Engineer: The target is a type II toxin-antitoxin system RelE/ParE family toxin from the Bacteroidota/Chlorobiota group.

Target sequence: MLKVYLSPLAEKKLSLLLEFIEQQWAKKERDEFLQKVLNAFKRVATHPESCPKSDTFPNLFKCVVSKQTSFFYRFNSEELEIITVFDNRQDPHKIDSDIKKYFSQ

Starting minibinder: MARLPEEDRERILRLIDRFVRTGNDEDARAAKEIFARYARENGDERFRRAARAAELALYFGDRSARLLAALYLRSFVNQ

Structure prediction before any mutation:
Amino acid sequence: MLKVYLSPLAEKKLSLLLEFIEQQWAKKERDEFLQKVLNAFKRVATHPESCPKSDTFPNLFKCVVSKQTSFFYRFNSEELEIITVFDNRQDPHKIDSDIKKYFSQ
Amino acid sequence: MARLPEEDRERILRLIDRFVRTGNDEDARAAKEIFARYARENGDERFRRAARAAELALYFGDRSARLLAALYLRSFVNQ
Repeated sequence: MLKVYLSPLAEKKLSLLLEFIEQQWAKKERDEFLQKVLNAFKRVATHPESCPKSDTFPNLFKCVVSKQTSFFYRFNSEELEIITVFDNRQDPHKIDSDIKKYFSQ
Repeated sequence: MARLPEEDRERILRLIDRFVRTGNDEDARAAKEIFARYARENGDERFRRAARAAELALYFGDRSARLLAALYLRSFVNQ
């Protein structure tokens, strides 16, 4: 299983999603969401080529966590980096813009 | 649903805090063993999930990833 790292972008997006879910619902729903995300991180860290490559960013892979949530990641022989996490209903142009900004820095 | 004794809850929280700060794998392993003991003693799947989460946390390489795992682990303690 590869070692998992969060990009600063992914950390920010996850923090916002967790805060939003807890405010709109409760800690139980936030914890259930977190469980799903962590299980998906485990799955891709164990089988890093199990998810499809991104059409827009060919060096990235896209994992679908649930109907609402996906993330982009990349990996090498030792490490897996979570690039961003997002709501599936979010504007794809905004998601792409965030990723482009992250890699231009 | 079974509750962890206060002494074990306090110990787990200290282990989690130190794990986040230092990345010391032995702290996550110690938390795992406490959860695993209560899973065995009570047959409670919640503690088995907590033990698996503590083991998974060993693979989180940066402080932000460890904070994410800690948030989830604390949810098993504060119930």

Analyst: All structures and effects on binding here are computed, not measured.

Engineer: Round one changes the binder's Tyr59 to Phe, Phe60 to His and Leu71 to Phe. What happens?

Analyst: Predicted affinity is much lower, with no reliable bound structure. In the starting design, our parent, Tyr59 rests on target Met1, Phe60 on target Val4 and Leu38, and Leu71 on target Arg30 and Leu34. Polar histidine may suit the greasy Val4 and Leu38 patch poorly, but any of these changes could be responsible.

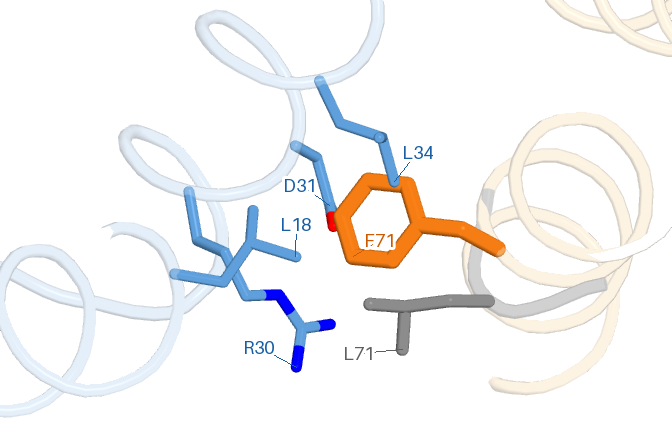
Leu71 to Phe overlaid on the parent's pose, with the old side chain gray, the new one orange, and target Leu18, Arg30, Asp31 and Leu34 blue. The close-ups each come from a single predicted structure, whose polar contacts are dashed; the discussion ignores those that don't recur across predictions.

Engineer: What about Gly61 to Lys and Asp62 to Lys, in the loop between binder helices 3 and 4?

Analyst: They give far lower predicted affinity and no dependable placement. The parent's Gly61 and Asp62 hydrogen-bond to the backbones of target Val4 and Leu6 respectively, and Asp62 also lies against target Tyr5. Long, charged lysines may disrupt that close approach.

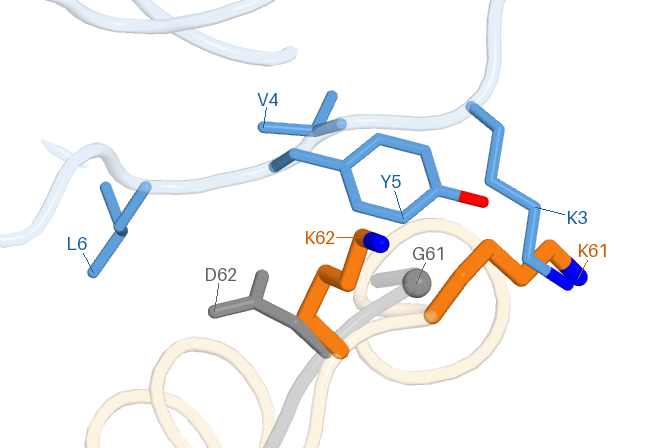
Gly61 to Lys and Asp62 to Lys on the parent's pose, beside target Lys3, Val4, Tyr5 and Leu6.

Engineer: And Phe60 to Ile, Leu71 to Tyr and Tyr72 to Phe?

Analyst: Predicted affinity is much lower, and the complex is uncertain. The parent's Tyr72 contacts target Leu34, Gln35 and Leu38, and hydrogen-bonds to Gln35. Phenylalanine lacks the hydroxyl for that bond, though the reshaped side chains at 60 and 71 could matter as much.

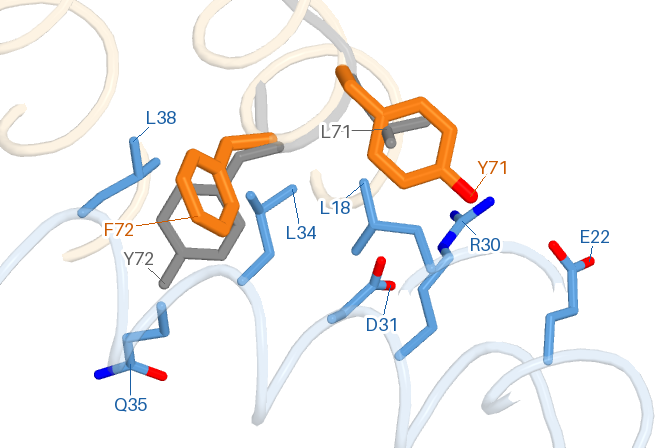
Leu71 to Tyr and Tyr72 to Phe on the parent's pose, near target Arg30, Leu34, Gln35 and Leu38.

Engineer: How do Tyr59 to His and Ser64 to Pro fare?

Analyst: Predicted affinity is higher, and this becomes the parent. His59 keeps the contact with target Met1 and the backbone hydrogen bond to target Val4. Pro64 gives up serine's hydrogen bond to target Glu11 but still touches it, and reaches target Leu6 as binder Ala65 loses its packing there. Proline may steady the start of helix 4, although neither change is tested alone.

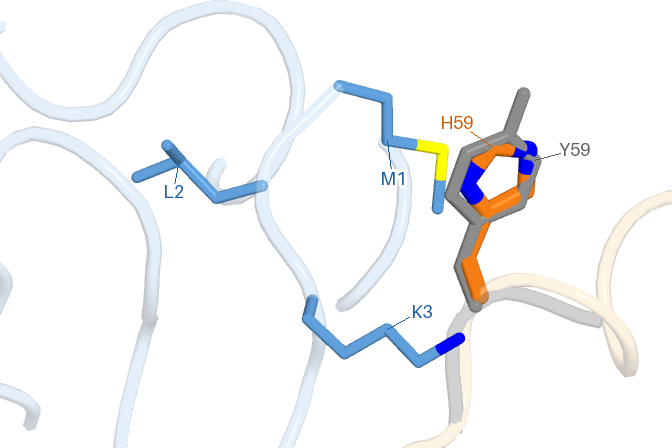
Tyr59 to His beside target Met1, Leu2 and Lys3.

Engineer: What does Tyr72 to Glu do?

Analyst: It leaves predicted affinity far lower, without a convincing bound arrangement. The tyrosine ring lies across Leu34, Gln35 and Leu38 on a target helix. Glutamate probably covers those leucines poorly and puts a charge against a nonpolar surface.

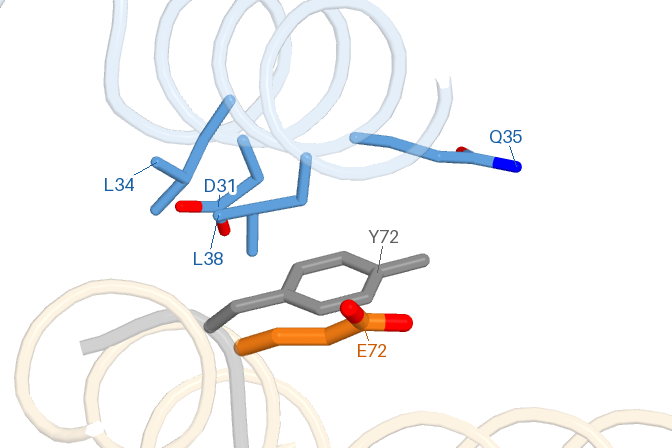
Tyr72 to Glu on the parent's pose, facing target Asp31, Leu34, Gln35 and Leu38.

Engineer: Next come Phe60 to Tyr, Gly61 to Ser and Asp62 to Ser.

Analyst: Predicted affinity is much lower, and the new contacts cannot be assigned reliably. In the parent, this loop follows the target strand from Val4 to Leu6. Glycine allows backbone shapes that serine disfavors, so the loop may distort, but the other changes could also contribute.

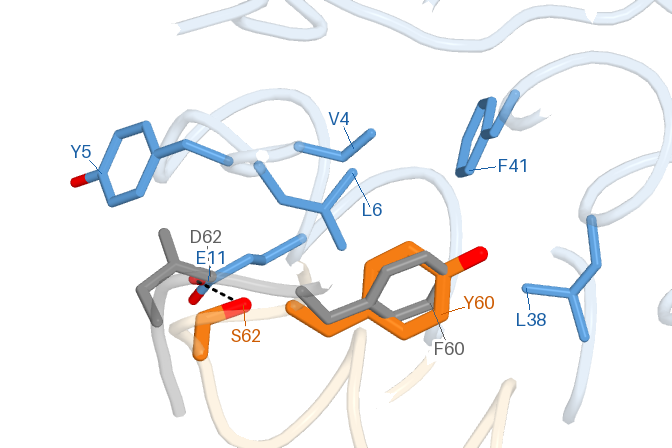
Phe60 to Tyr and Asp62 to Ser near target Val4, Tyr5, Leu6 and Leu38.

Engineer: What about Asp62 to Asn?

Analyst: That gives higher predicted affinity, so Asn62 joins the parent. Like aspartate, it rests on target Tyr5 and hydrogen-bonds to the backbone of target Leu6. Elsewhere, binder Leu68 gains contact with that leucine. A neutral amide of similar size may suit the strand better, though the unchanged local contacts do not establish why.

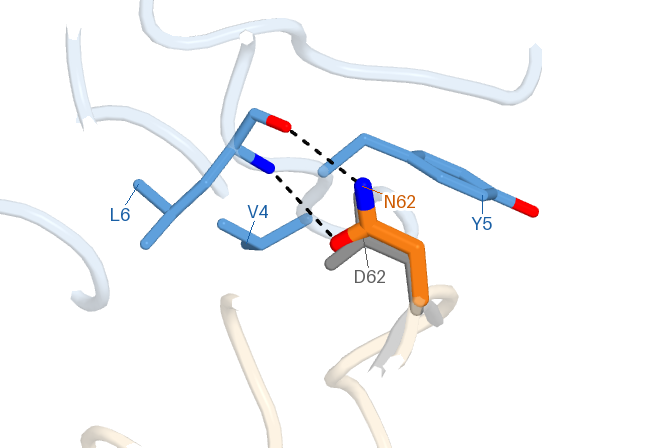
Asp62 to Asn beside target Val4, Tyr5 and Leu6.

Engineer: And Gly61 to Pro?

Analyst: Predicted affinity is lower. Proline touches target Lys3 and Tyr5 but loses glycine's backbone hydrogen bond with target Val4. It has no backbone NH to donate, and the added packing apparently does not compensate.

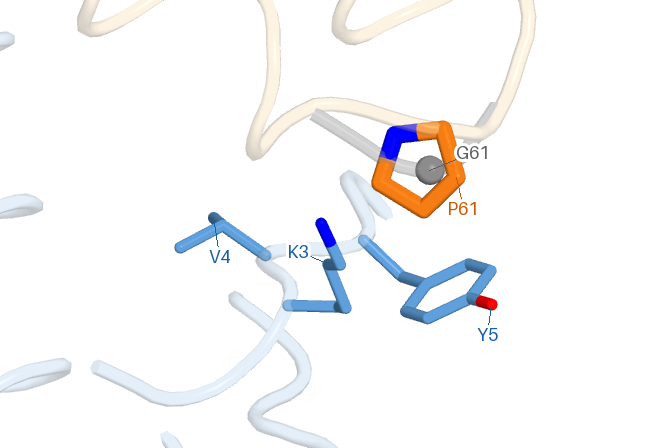
Gly61 to Pro beside target Lys3, Val4 and Tyr5.

Engineer: This round combines Leu56 to Phe, His59 to Lys and Asn62 to His.

Analyst: Predicted affinity comes out far lower. In binder helix 3, Phe56 keeps target Met1 and Lys42 but trades Leu38 for Val4 and Phe41. Lys59 and His62 preserve the earlier contacts, with His62 also leaning on target Leu6. Meanwhile binder Pro64 loses target Leu6, and binder Leu68 loses target Phe41. The larger rings may be displacing helix 4.

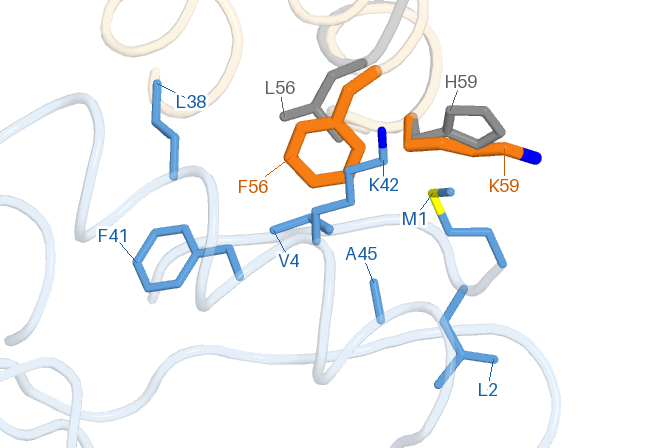
Leu56 to Phe and His59 to Lys among target Met1, Val4, Leu38, Phe41 and Lys42.

Engineer: What happens with Leu58 to Tyr and Leu68 to Val?

Analyst: The pair has lower predicted affinity. Either residue at 58 only grazes target Lys3. Leu68, however, reaches target Leu6, Leu14, Leu34, Leu38 and Phe41, while the shorter valine retains only Leu14. Underfilling that hydrophobic pocket is the likely cost, despite a hydrogen bond gained between binder Tyr72 and target Gln35.

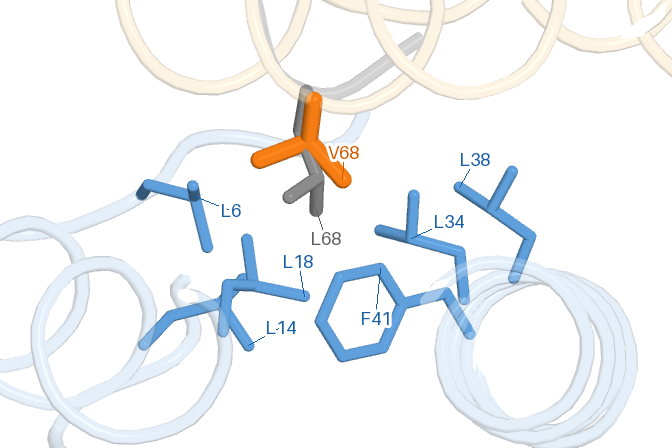
Leu68 to Val among target Leu6, Leu14, Leu34, Leu38 and Phe41.

Engineer: How about His59 to Ser, Phe60 to Asp and Leu67 to Phe?

Analyst: Predicted affinity is much lower, with no trustworthy pose. The parent's His59 covers target Met1, Phe60 covers target Val4 and Leu38, and Leu67 just brushes target Glu11. Putting aspartate against nonpolar side chains is one plausible cause.

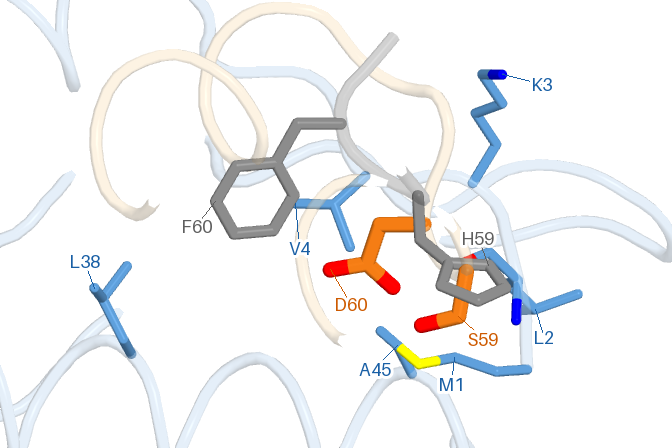
His59 to Ser and Phe60 to Asp on the parent's pose, near target Met1, Val4 and Leu38.

Engineer: And Asn62 to Ile, Leu68 to Phe and Ser75 to Asp?

Analyst: Together they make predicted affinity far lower and the binder's placement unclear. Isoleucine lacks the hydrogen-bonding amide that sits by target Leu6, phenylalanine may crowd the pocket Leu68 fills, and aspartate brings a like charge to where Ser75 meets target Asp31. These possible costs cannot be separated.

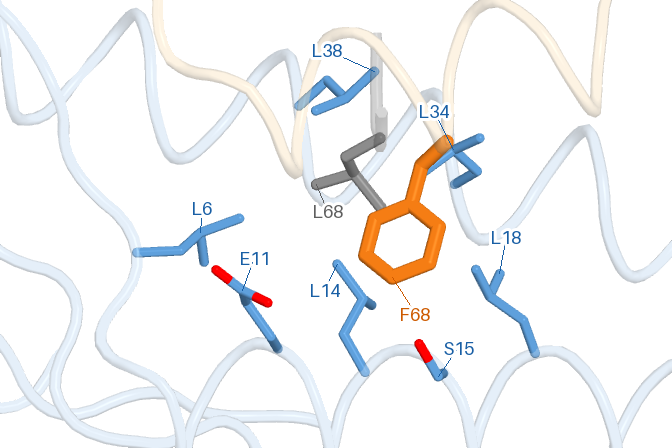
Leu68 to Phe among target Leu6, Leu14, Leu18, Leu34 and Leu38.

Engineer: What comes of Arg49 to Thr, Phe60 to Tyr and Ser75 to Glu?

Analyst: Predicted affinity is lower. Thr49 loses arginine's faint contact with target Gln35, and Tyr60 keeps target Val4 but loses Leu38. Glu75 still touches target Asp31, now placing negative charges close together. Lost packing and repulsion may each outweigh the hydrogen bond that binder Tyr72 gains to target Gln35.

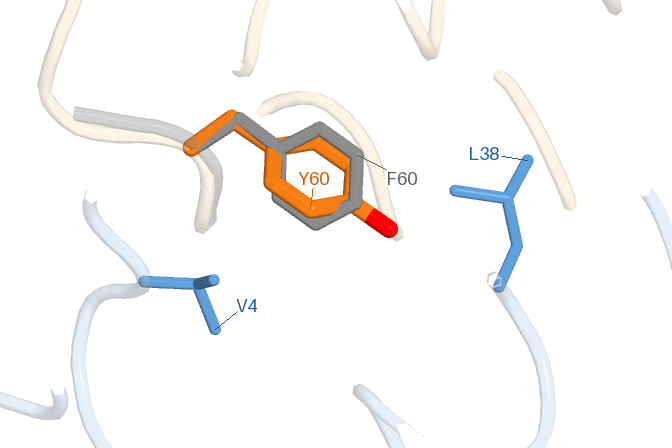
Phe60 to Tyr beside target Val4 and Leu38.

Engineer: Next are Arg49 to Lys, Pro64 to Tyr and Ala65 to Glu.

Analyst: Predicted affinity is much lower, and no clear complex emerges. The parent's Arg49 is peripheral, but Pro64 sits against target Leu6 and Glu11, and Ala65 skims target Val4 and Leu6. There may be little room there for a large ring or a buried acid.

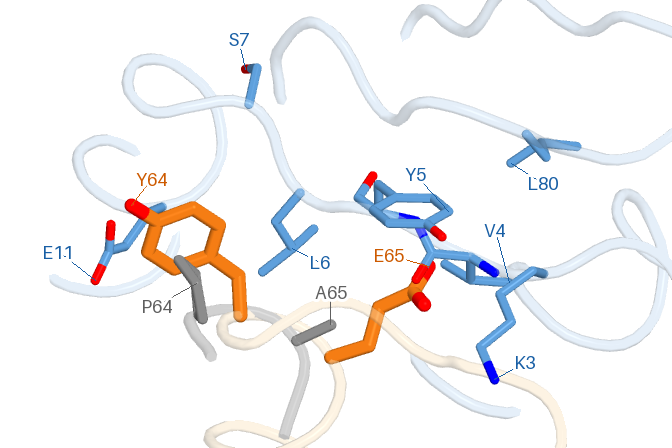
Pro64 to Tyr and Ala65 to Glu on the parent's pose, near target Val4, Leu6 and Glu11.

Engineer: What about Phe60 to Arg with Leu71 to Gly?

Analyst: The result is far lower predicted affinity, with the binding geometry unresolved. Both changes remove hydrophobic side chains, from target Val4 and Leu38 and from target Arg30 and Leu34 respectively. That could explain it, and glycine may also loosen helix 4.

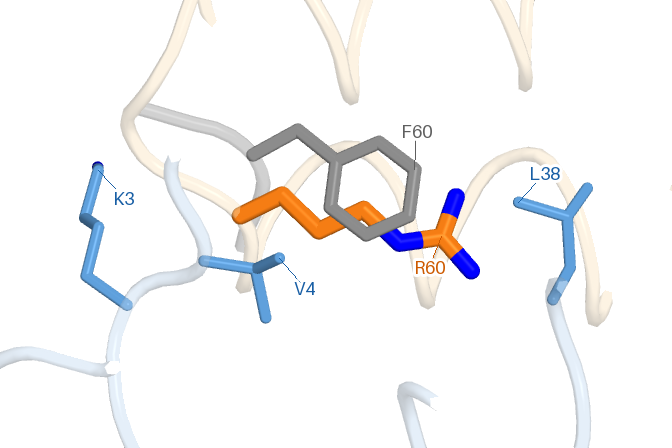
Phe60 to Arg on the parent's pose, beside target Lys3, Val4 and Leu38.

Engineer: And Arg52 to Asp?

Analyst: Predicted affinity is essentially unchanged, so the parent stays. Neither side chain at this helix 3 position makes lasting contact with the target, which is probably why the charge reversal matters little.

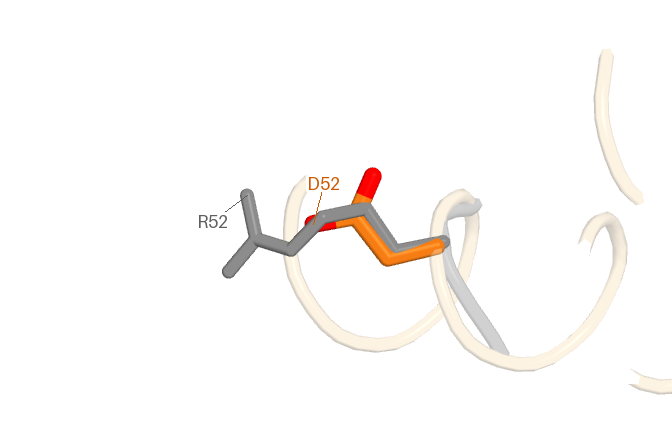
Arg52 to Asp, with no target residue near enough to draw.

Engineer: What do Glu10 to Arg, Arg52 to Asp and Leu67 to Arg do together?

Analyst: Predicted affinity is higher, and all are carried forward. Where Leu67 only brushes target Glu11, Arg67 forms a salt bridge with it. Binder positions 10 and 52 have no persistent target contact before or after. The bridge is the likeliest explanation, since Asp52 alone makes little difference, but an indirect contribution from Arg10 remains possible.

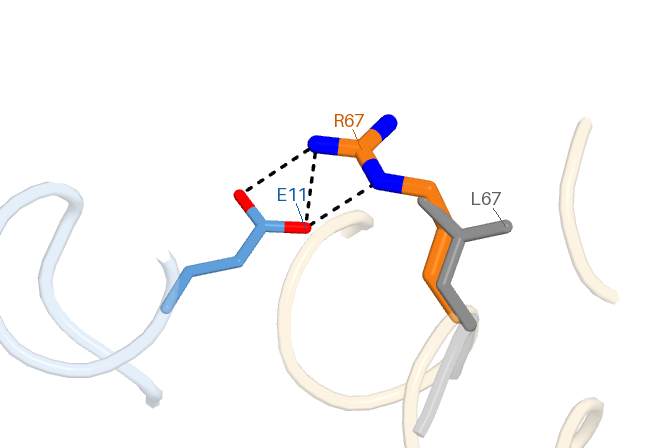
Leu67 to Arg beside target Glu11.

Engineer: Which design is best overall?

Analyst: This one, with far higher predicted affinity than the start. It carries Glu10 to Arg, Arg52 to Asp, Tyr59 to His, Asp62 to Asn, Ser64 to Pro and Leu67 to Arg.

Final sequence: MARLPEEDRRRILRLIDRFVRTGNDEDARAAKEIFARYARENGDERFRRAADAAELALHFGNRPARRLAALYLRSFVNQ

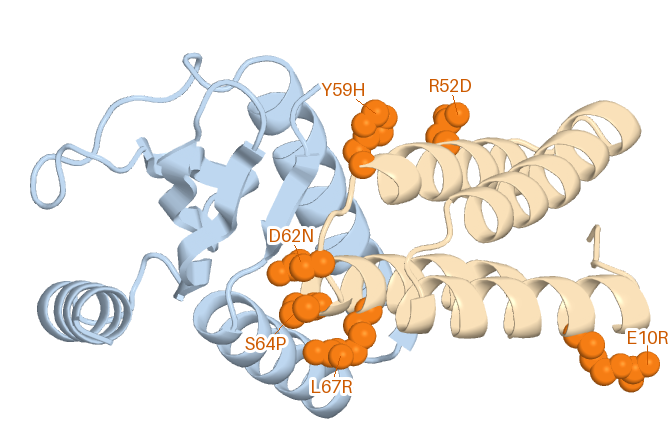
The final complex, with the target pale blue, the binder pale orange and side chains that differ from the start as orange spheres.

Engineer: So what does this target want from a binder?

Analyst: The predictions favor hydrogen bonds to the target strand's backbone at Val4 and Leu6, made by binder His59, a glycine at 61 and a small neutral amide at 62. Alongside, they favor closely fitted hydrophobic side chains: binder Leu56 and Phe60 against target Leu38, Leu68 in the pocket around target Leu14 and Phe41, and Leu71 and Tyr72 over target Leu34. Near target Glu11, they favor a compact proline at binder position 64 and a positive arginine at 67, though both arrive with other changes.

The clearest things they disfavor are proline at 61 and glutamate at 72. Combined changes also argue, less directly, against replacing Phe60, resizing Leu68, adding bulk at 56, 64 or 65, and placing an acid at 75 beside target Asp31.